# Side-chain swaps in a nanobody against a DUF1893 protein

The surface this nanobody covers, on a DUF1893 domain-containing protein from Muribaculaceae, is part helix and part loop. The helices present hydrophobic side chains with acidic ones nearby, while the loops offer arginines, small polar residues and exposed backbone.

The target sequence: MNRLVELLHDSGATLVVESRGEVMTFTSRGVKDLFELYTNHRELLQGARVADKVTGAGAAALMALGGVAEYHTDVISEKALSLLDRSGVAGMAEKVVPYIINRAGTGQCPLESLIGDIDNLEEIYDVIVGFMDSLCP

The starting nanobody: QLQLVESGGGLVQAGGSMRLSCAASGSVENYVFGWHRQAPGKQRELVAAILNSRTGYDDSVKGRFTISRDNTKNTVYLQMNSLKVEDTAVYYCARYDYDDDLPQYWGQGTQVTVSS

Predicted structure:
Amino acid sequence: MNRLVELLHDSGATLVVESRGEVMTFTSRGVKDLFELYTNHRELLQGARVADKVTGAGAAALMALGGVAEYHTDVISEKALSLLDRSGVAGMAEKVVPYIINRAGTGQCPLESLIGDIDNLEEIYDVIVGFMDSLCP
Amino acid sequence: QLQLVESGGGLVQAGGSMRLSCAASGSVENYVFGWHRQAPGKQRELVAAILNSRTGYDDSVKGRFTISRDNTKNTVYLQMNSLKVEDTAVYYCARYDYDDDLPQYWGQGTQVTVSS
């Protein structure tokens, strides 16, 4: 895990995934890279080790649904931590926050807000699908 | 160019109710909309979000505020009940494009003043 965390911090990545002996780095914001992995490359998440910068409820749900074995994150929301704990995903966070704040500091991330108190992972996935499909034009 | 126009603000006594409207010049269906507020001397904050049938709220307004929409009128609403003096703010309607955590479009805002 320490190697993945060092890579996360040294490479400008937002997400690092180790799967089947291969290390991958990603730079997208939000849940985009985990969503892509889960929807199109789900086998890569099963038993994977993940280092993340900021983990909200959406990211936590995708890690749990994907069968991620271990995580490390710099910042995690209370909801995200609860989801990972209940799903038996082992890991640690450097900092726990009440909710994920948008990058302008003007309040809760809208995906975090839309997930709210939903605990069912499949229902959370449906929220993420809707959020990702809200892309316009 | 999407335009968002808020209305319905004004003066209300604590414990009262008020409904804000956000008229959009385009469809509100399948877009994330948020109501934000900015109190004097504070930063703007998201208080409620909606995407189709899904809604989310800041903890400070849960159980008191309800966000909703009317697709036929291209309008998003914020029903505010059990208003408190700390709810005094300019309320802004916003639309998010893409999976962004920041709005792409803002209304001009409507003042809500809650008197004790």

Nothing here is measured: the complexes are predicted, and each effect on binding is computed from them. Residues are numbered sequentially along each chain, not by an antibody scheme.

At the start, the binder's CDR2 lies against target L114, V127, G130 and F131, while CDR3 reaches target N102 to A104, P110 and L135. Binder R54 and K62 form salt bridges with target E123 and D117, respectively. Each candidate makes one or more swaps in the binder, building on the best design so far, and is compared with that design.

Candidate 1 is Y98T/D99Y, in CDR3. Binder Y98 only grazes target L135, while D99 rests against it. The pair is predicted to be neutral, so the starting design stays. The new Y99 lies against target K32 and M132, and the framework gains contacts with target T106 and G107, but binder R54 loses its salt bridge and binder V32 leaves target L114. The gains and losses may simply cancel.

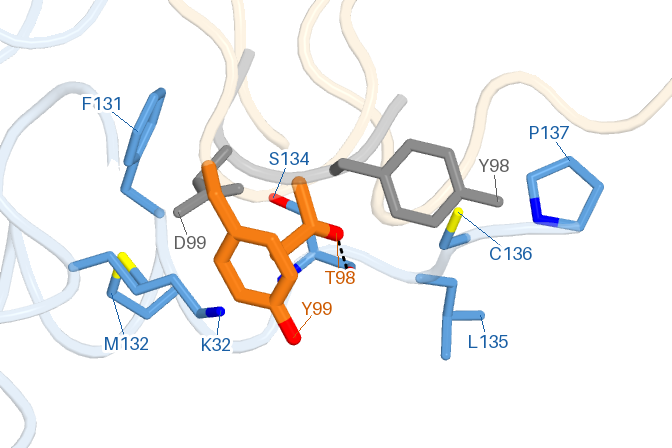
Y98T/D99Y, with old side chains in gray, new ones in orange, and target residues including K32, M132 and L135 in blue. Only one of the repeated predictions is pictured each time, with dashes for its possible hydrogen bonds; a bond that most other predictions lack is treated as absent in the text.

Candidate 2 is N30Y, replacing a CDR1 asparagine that just brushes target S134. It underperforms in silico and is dropped. The model cannot place this binder with confidence, so no contacts explain the result, though a bulky ring may be hard for the loop to accommodate.

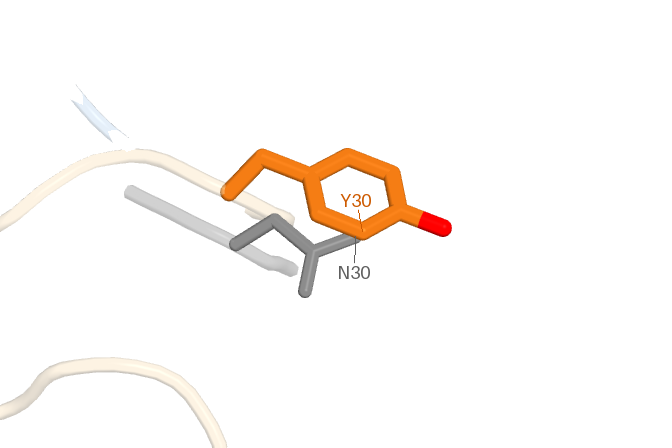
N30Y, with no target residue close enough to be drawn.

Candidate 3 is L51I, in CDR2, where the leucine sits against target L114, G130 and F131. Predicted binding is weaker, and the leucine stays. There is no reliable pose to inspect. Isoleucine is just as large and similarly hydrophobic but branches closer to the backbone, which suggests that shape matters on this helical patch.

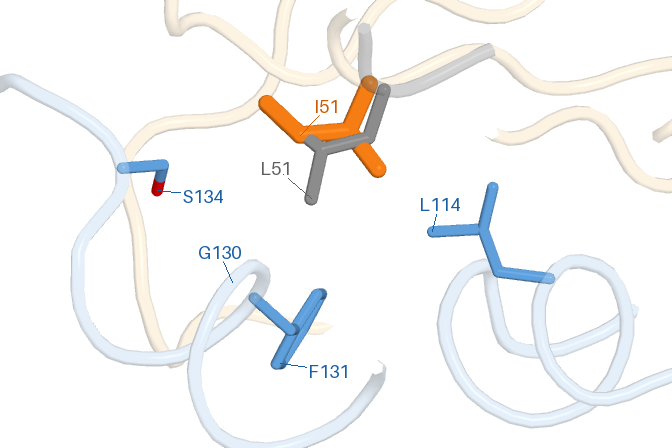
L51I beside target L114, G130, F131 and S134.

Candidate 4 is D101E. This CDR3 aspartate touches target N102 and R103, making both a salt bridge with R103 and a hydrogen bond to its backbone. The swap is predicted to be beneficial and is carried forward. Glutamate keeps the N102 contact and the hydrogen bond, but the salt bridge goes, as does the contact of binder V32 with target L114. These contacts do not explain the gain; perhaps the longer side chain reaches the backbone more comfortably.

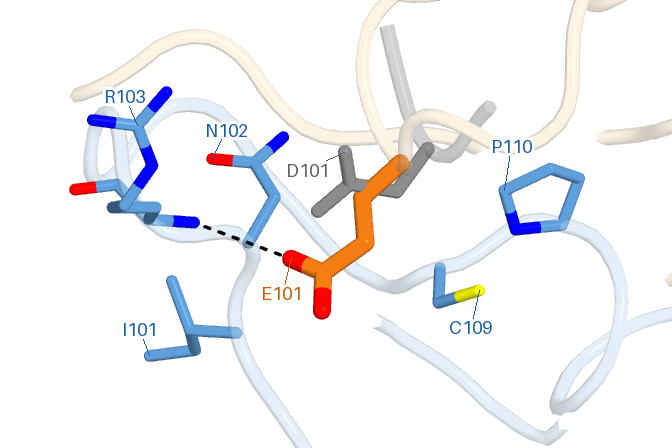
D101E with target I101, N102, R103, C109 and P110.

Candidate 5 is L51Y/D100W. In the best design so far, binder L51 lies on target L114 and G130, and binder D100 has only a glancing contact with target R29. By the model, this candidate is far less likely to bind, and neither swap is kept. No trustworthy pose emerges. The large aromatic rings may crowd the interface, but their effects cannot be separated.

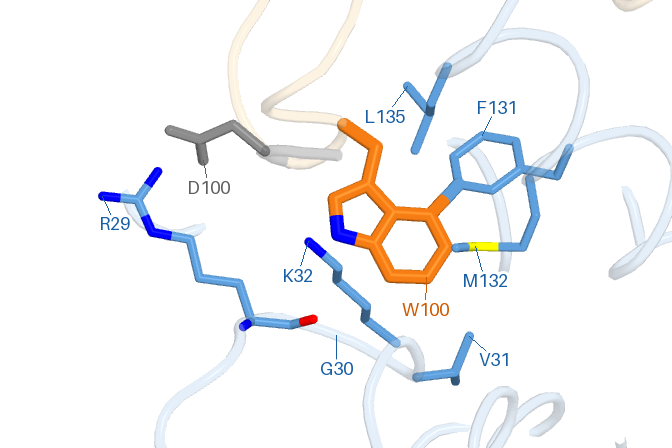
D100W with target residues including R29, K32, F131 and L135.

Candidate 6 is L51F/D97E, changing the same leucine on target L114 and G130 along with a CDR3 aspartate that skims target L135. The pair is predicted to be strongly deleterious and is discarded. Its placement is again uncertain. D97E may contribute, but every candidate that replaces L51 has fared worse, consistent with a site that fits leucine closely.

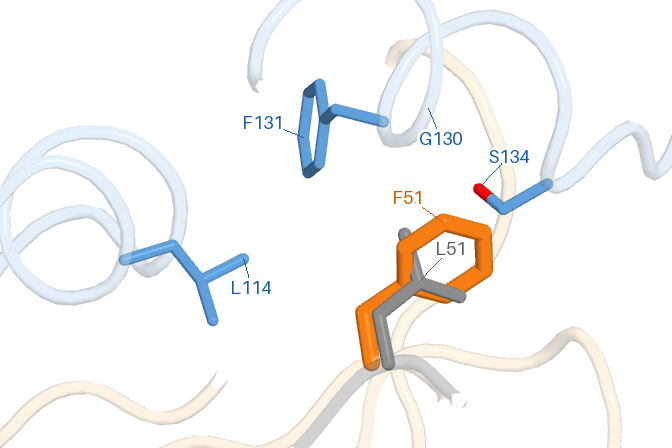
L51F beside target L114, G130, F131 and S134.

Candidate 7 is D99I, at an aspartate that now scarcely reaches target L135. The swap is predicted to be harmful, so D99 remains. Isoleucine only grazes target R29. The framework gains contacts along target T106 to Q108, but binder E101 loses its hold on target N102 and the R103 backbone, and binder L102 leaves target A104. The aspartate may therefore help position the rest of CDR3.

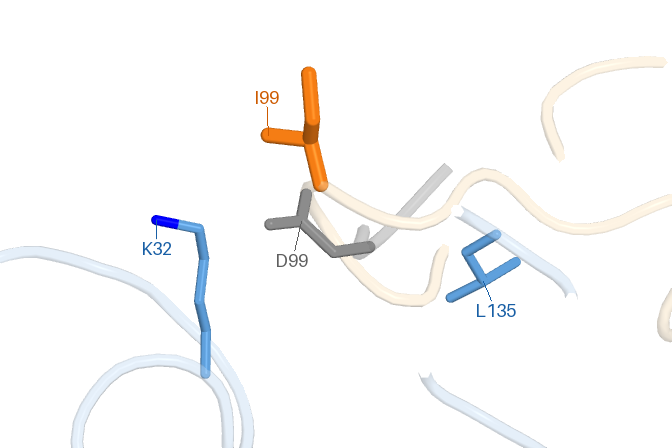
D99I with target K32 and L135.

Candidate 8 is T55A/D99Y. Binder T55, in CDR2, lightly touches target L114, as D99 does target L135. This combination underperforms in silico and is set aside. A55 remains marginal, Y99 leans on target K32, binder R54 reaches target L114, and binder D100 gains a salt bridge with target R103. The added contacts do not account for the decline. D99Y was part of a neutral pair in candidate 1, but in a different background, so either swap could be responsible.

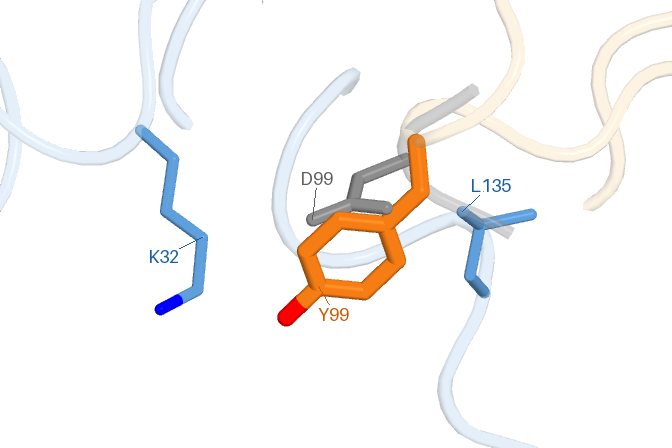
D99Y with target K32 and L135.

Candidate 9 is N30G, removing the CDR1 side chain that brushes target S134. The change is predicted to be harmless, but it brings no gain and is not adopted. Glycine has the same faint contact. Together with candidate 2, this suggests that the position can spare its side chain more easily than it can accept a large one.

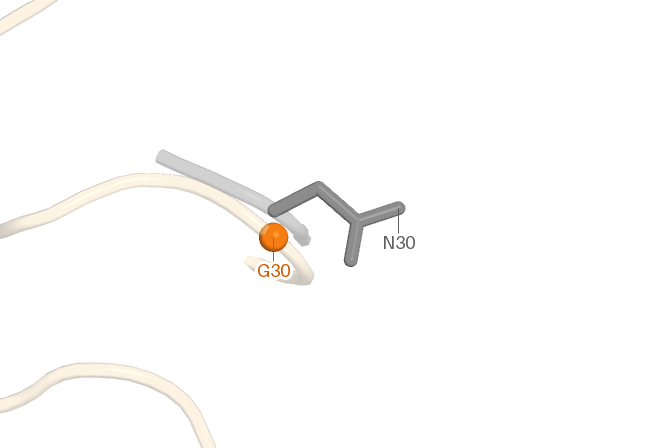
N30G, with no target residue near enough to appear.

Candidate 10 is T55A/E101S. The threonine sits at the edge of target L114, while the glutamate touches target N102 and hydrogen bonds to the R103 backbone. Predicted binding is weaker, and both swaps are left behind. A55 skims target S113 and L114, and S101 trades the glutamate's contacts for a backbone hydrogen bond with target T106. Losing an acid beside an arginine-bearing loop is a plausible cost, although T55A, shared with candidate 8, could also be the cause.

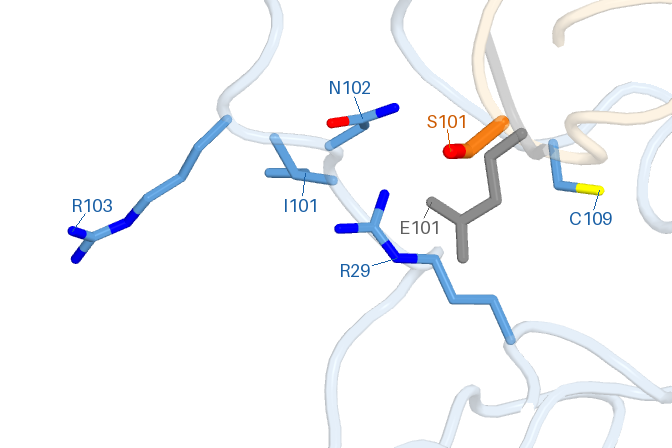
E101S with target R29, I101, N102, R103 and C109.

Candidate 11 is Y98E/E101D. Binder Y98 hardly meets target L135, and E101 holds target N102 and the R103 backbone. The pair outperforms the best design so far in silico and takes its place. E98 stays peripheral, D101 restores the salt bridge with target R103, and binder V32 regains target L114. This sequence differs from the start only by Y98E, so that swap appears helpful in the starting background. Direct contacts do not show why, though extra negative charge may suit the basic residues around CDR3.

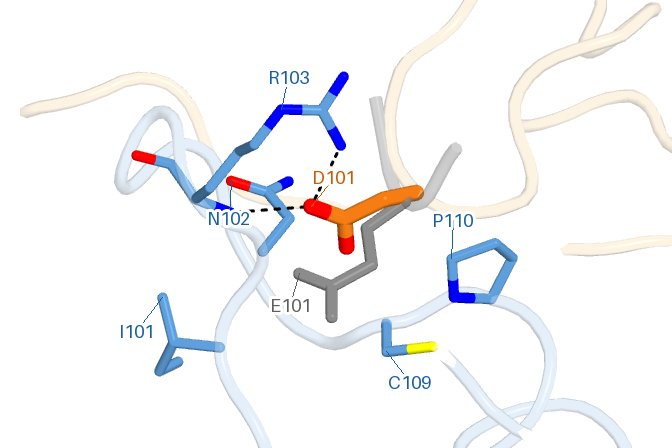
E101D with target I101, N102, R103, C109 and P110.

Candidate 12 is D100E, lengthening an aspartate that now rests on target F131. By the model, it is more likely to bind, and the swap is kept. E100 lies against target G30, F131 and L135 and hydrogen bonds to the backbone of target V31 and K32, while a few packing contacts shift elsewhere. V31 and K32 begin a helix, where backbone NH groups typically lack partners and welcome a negative charge. The extra methylene probably brings the carboxylate within their reach.

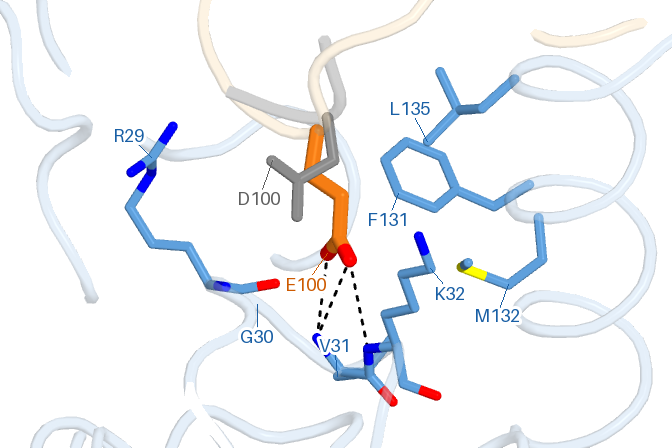
D100E with target residues including G30, V31, K32, F131 and L135.

Candidate 13 is E98Y, restoring tyrosine where the glutamate only grazes target L135. The swap is predicted to be neutral, so E98 stays. The tyrosine rests on target P137, and binder E100 adds a contact with target V31. Whatever advantage glutamate offered at position 98 seems to fade once E100 is present.

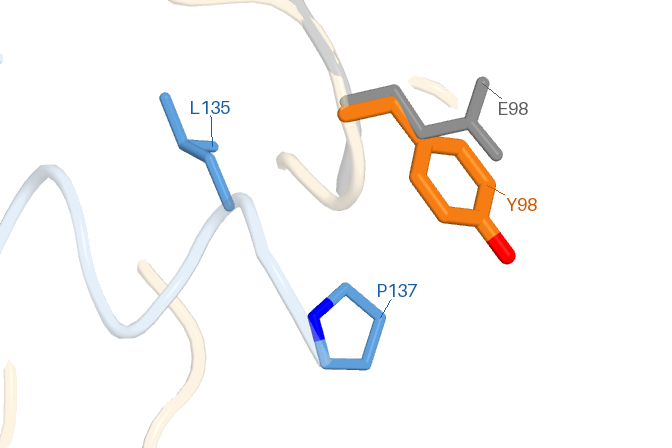
E98Y with target L135 and P137.

Candidate 14 is Y57I/D101E. Binder Y57, in CDR2, makes a backbone hydrogen bond with target S113, while D101 touches target N102 and engages both the side chain and backbone of R103. Predicted binding is stronger, and both swaps are carried forward. I57 only brushes S113, but E101 now lies against target R29, N102, R103 and C109, forming salt bridges with both arginines and keeping the backbone hydrogen bond. Binder L51 also reaches target S134. The glutamate's reach is a plausible reason, in keeping with candidate 4, but Y57I is not tested alone and may share the credit.

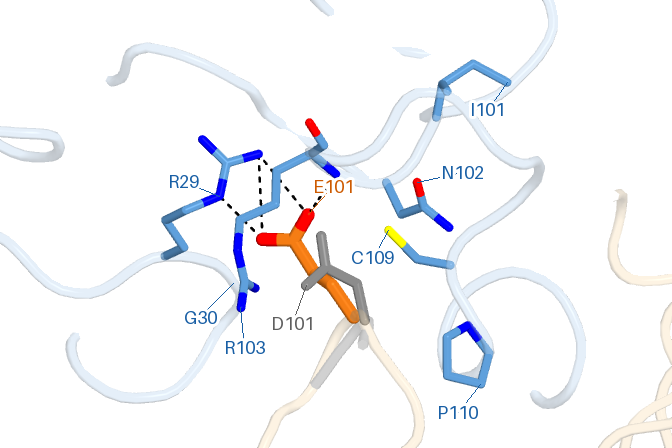
D101E with target residues including R29, N102, R103 and C109.

Candidate 15 is T55R, at a threonine on the fringe of target S113 and L114. Predicted binding is essentially unchanged, and the threonine stays. Arginine makes the same faint contacts, while binder E101 gains a backbone hydrogen bond with target N102 and loses its packing against R29. The new charge apparently finds no partner.

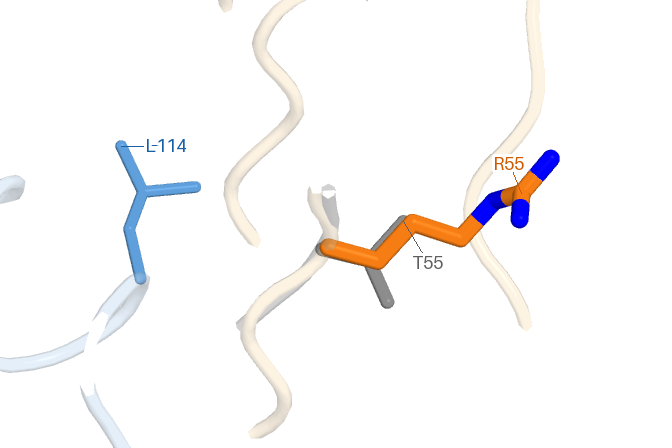
T55R beside target L114.

The best design overall is candidate 14, which carries Y57I/Y98E/D100E/D101E relative to the start. It outperforms the start by a wide margin in silico, and its interface is modelled with confidence.

Its sequence: QLQLVESGGGLVQAGGSMRLSCAASGSVENYVFGWHRQAPGKQRELVAAILNSRTGIDDSVKGRFTISRDNTKNTVYLQMNSLKVEDTAVYYCARYDEDEELPQYWGQGTQVTVSS

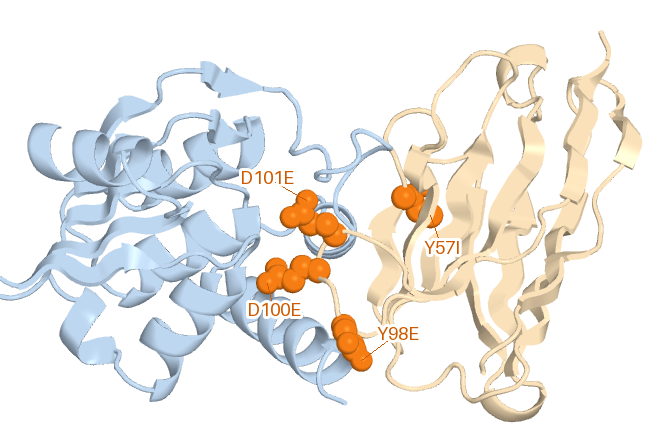
The final complex, with the target in pale blue, the binder in pale orange, and the side chains that differ from the start as orange spheres.

The predictions favor a binder that pairs a fitted hydrophobic CDR2 with an acidic CDR3. On the helical patch around target L114 and F131, they favor leucine at binder position 51, flanked by binder A49 and V32. Binder R54 and K62 supply salt bridges to target E123 and D117, binder L46 and Y96 cover target P110, and binder L102 lies along target N102 to A104, although none of these supporting residues is varied here.

In CDR3, the predictions favor glutamate at position 100, to reach the backbone of target V31 and K32, and an acid at 101, preferably glutamate, to meet target R29 and R103. Aspartate at 99, which ends up paired with target R103, is worth keeping, while position 98 accepts glutamate or tyrosine once E100 is in place.

The swaps to avoid, by the model, are L51I, N30Y and D99I. Aromatic rings at 51 or 100, glutamate at 97, alanine at 55 and serine at 101 are also suspect, though each is tried only alongside another swap.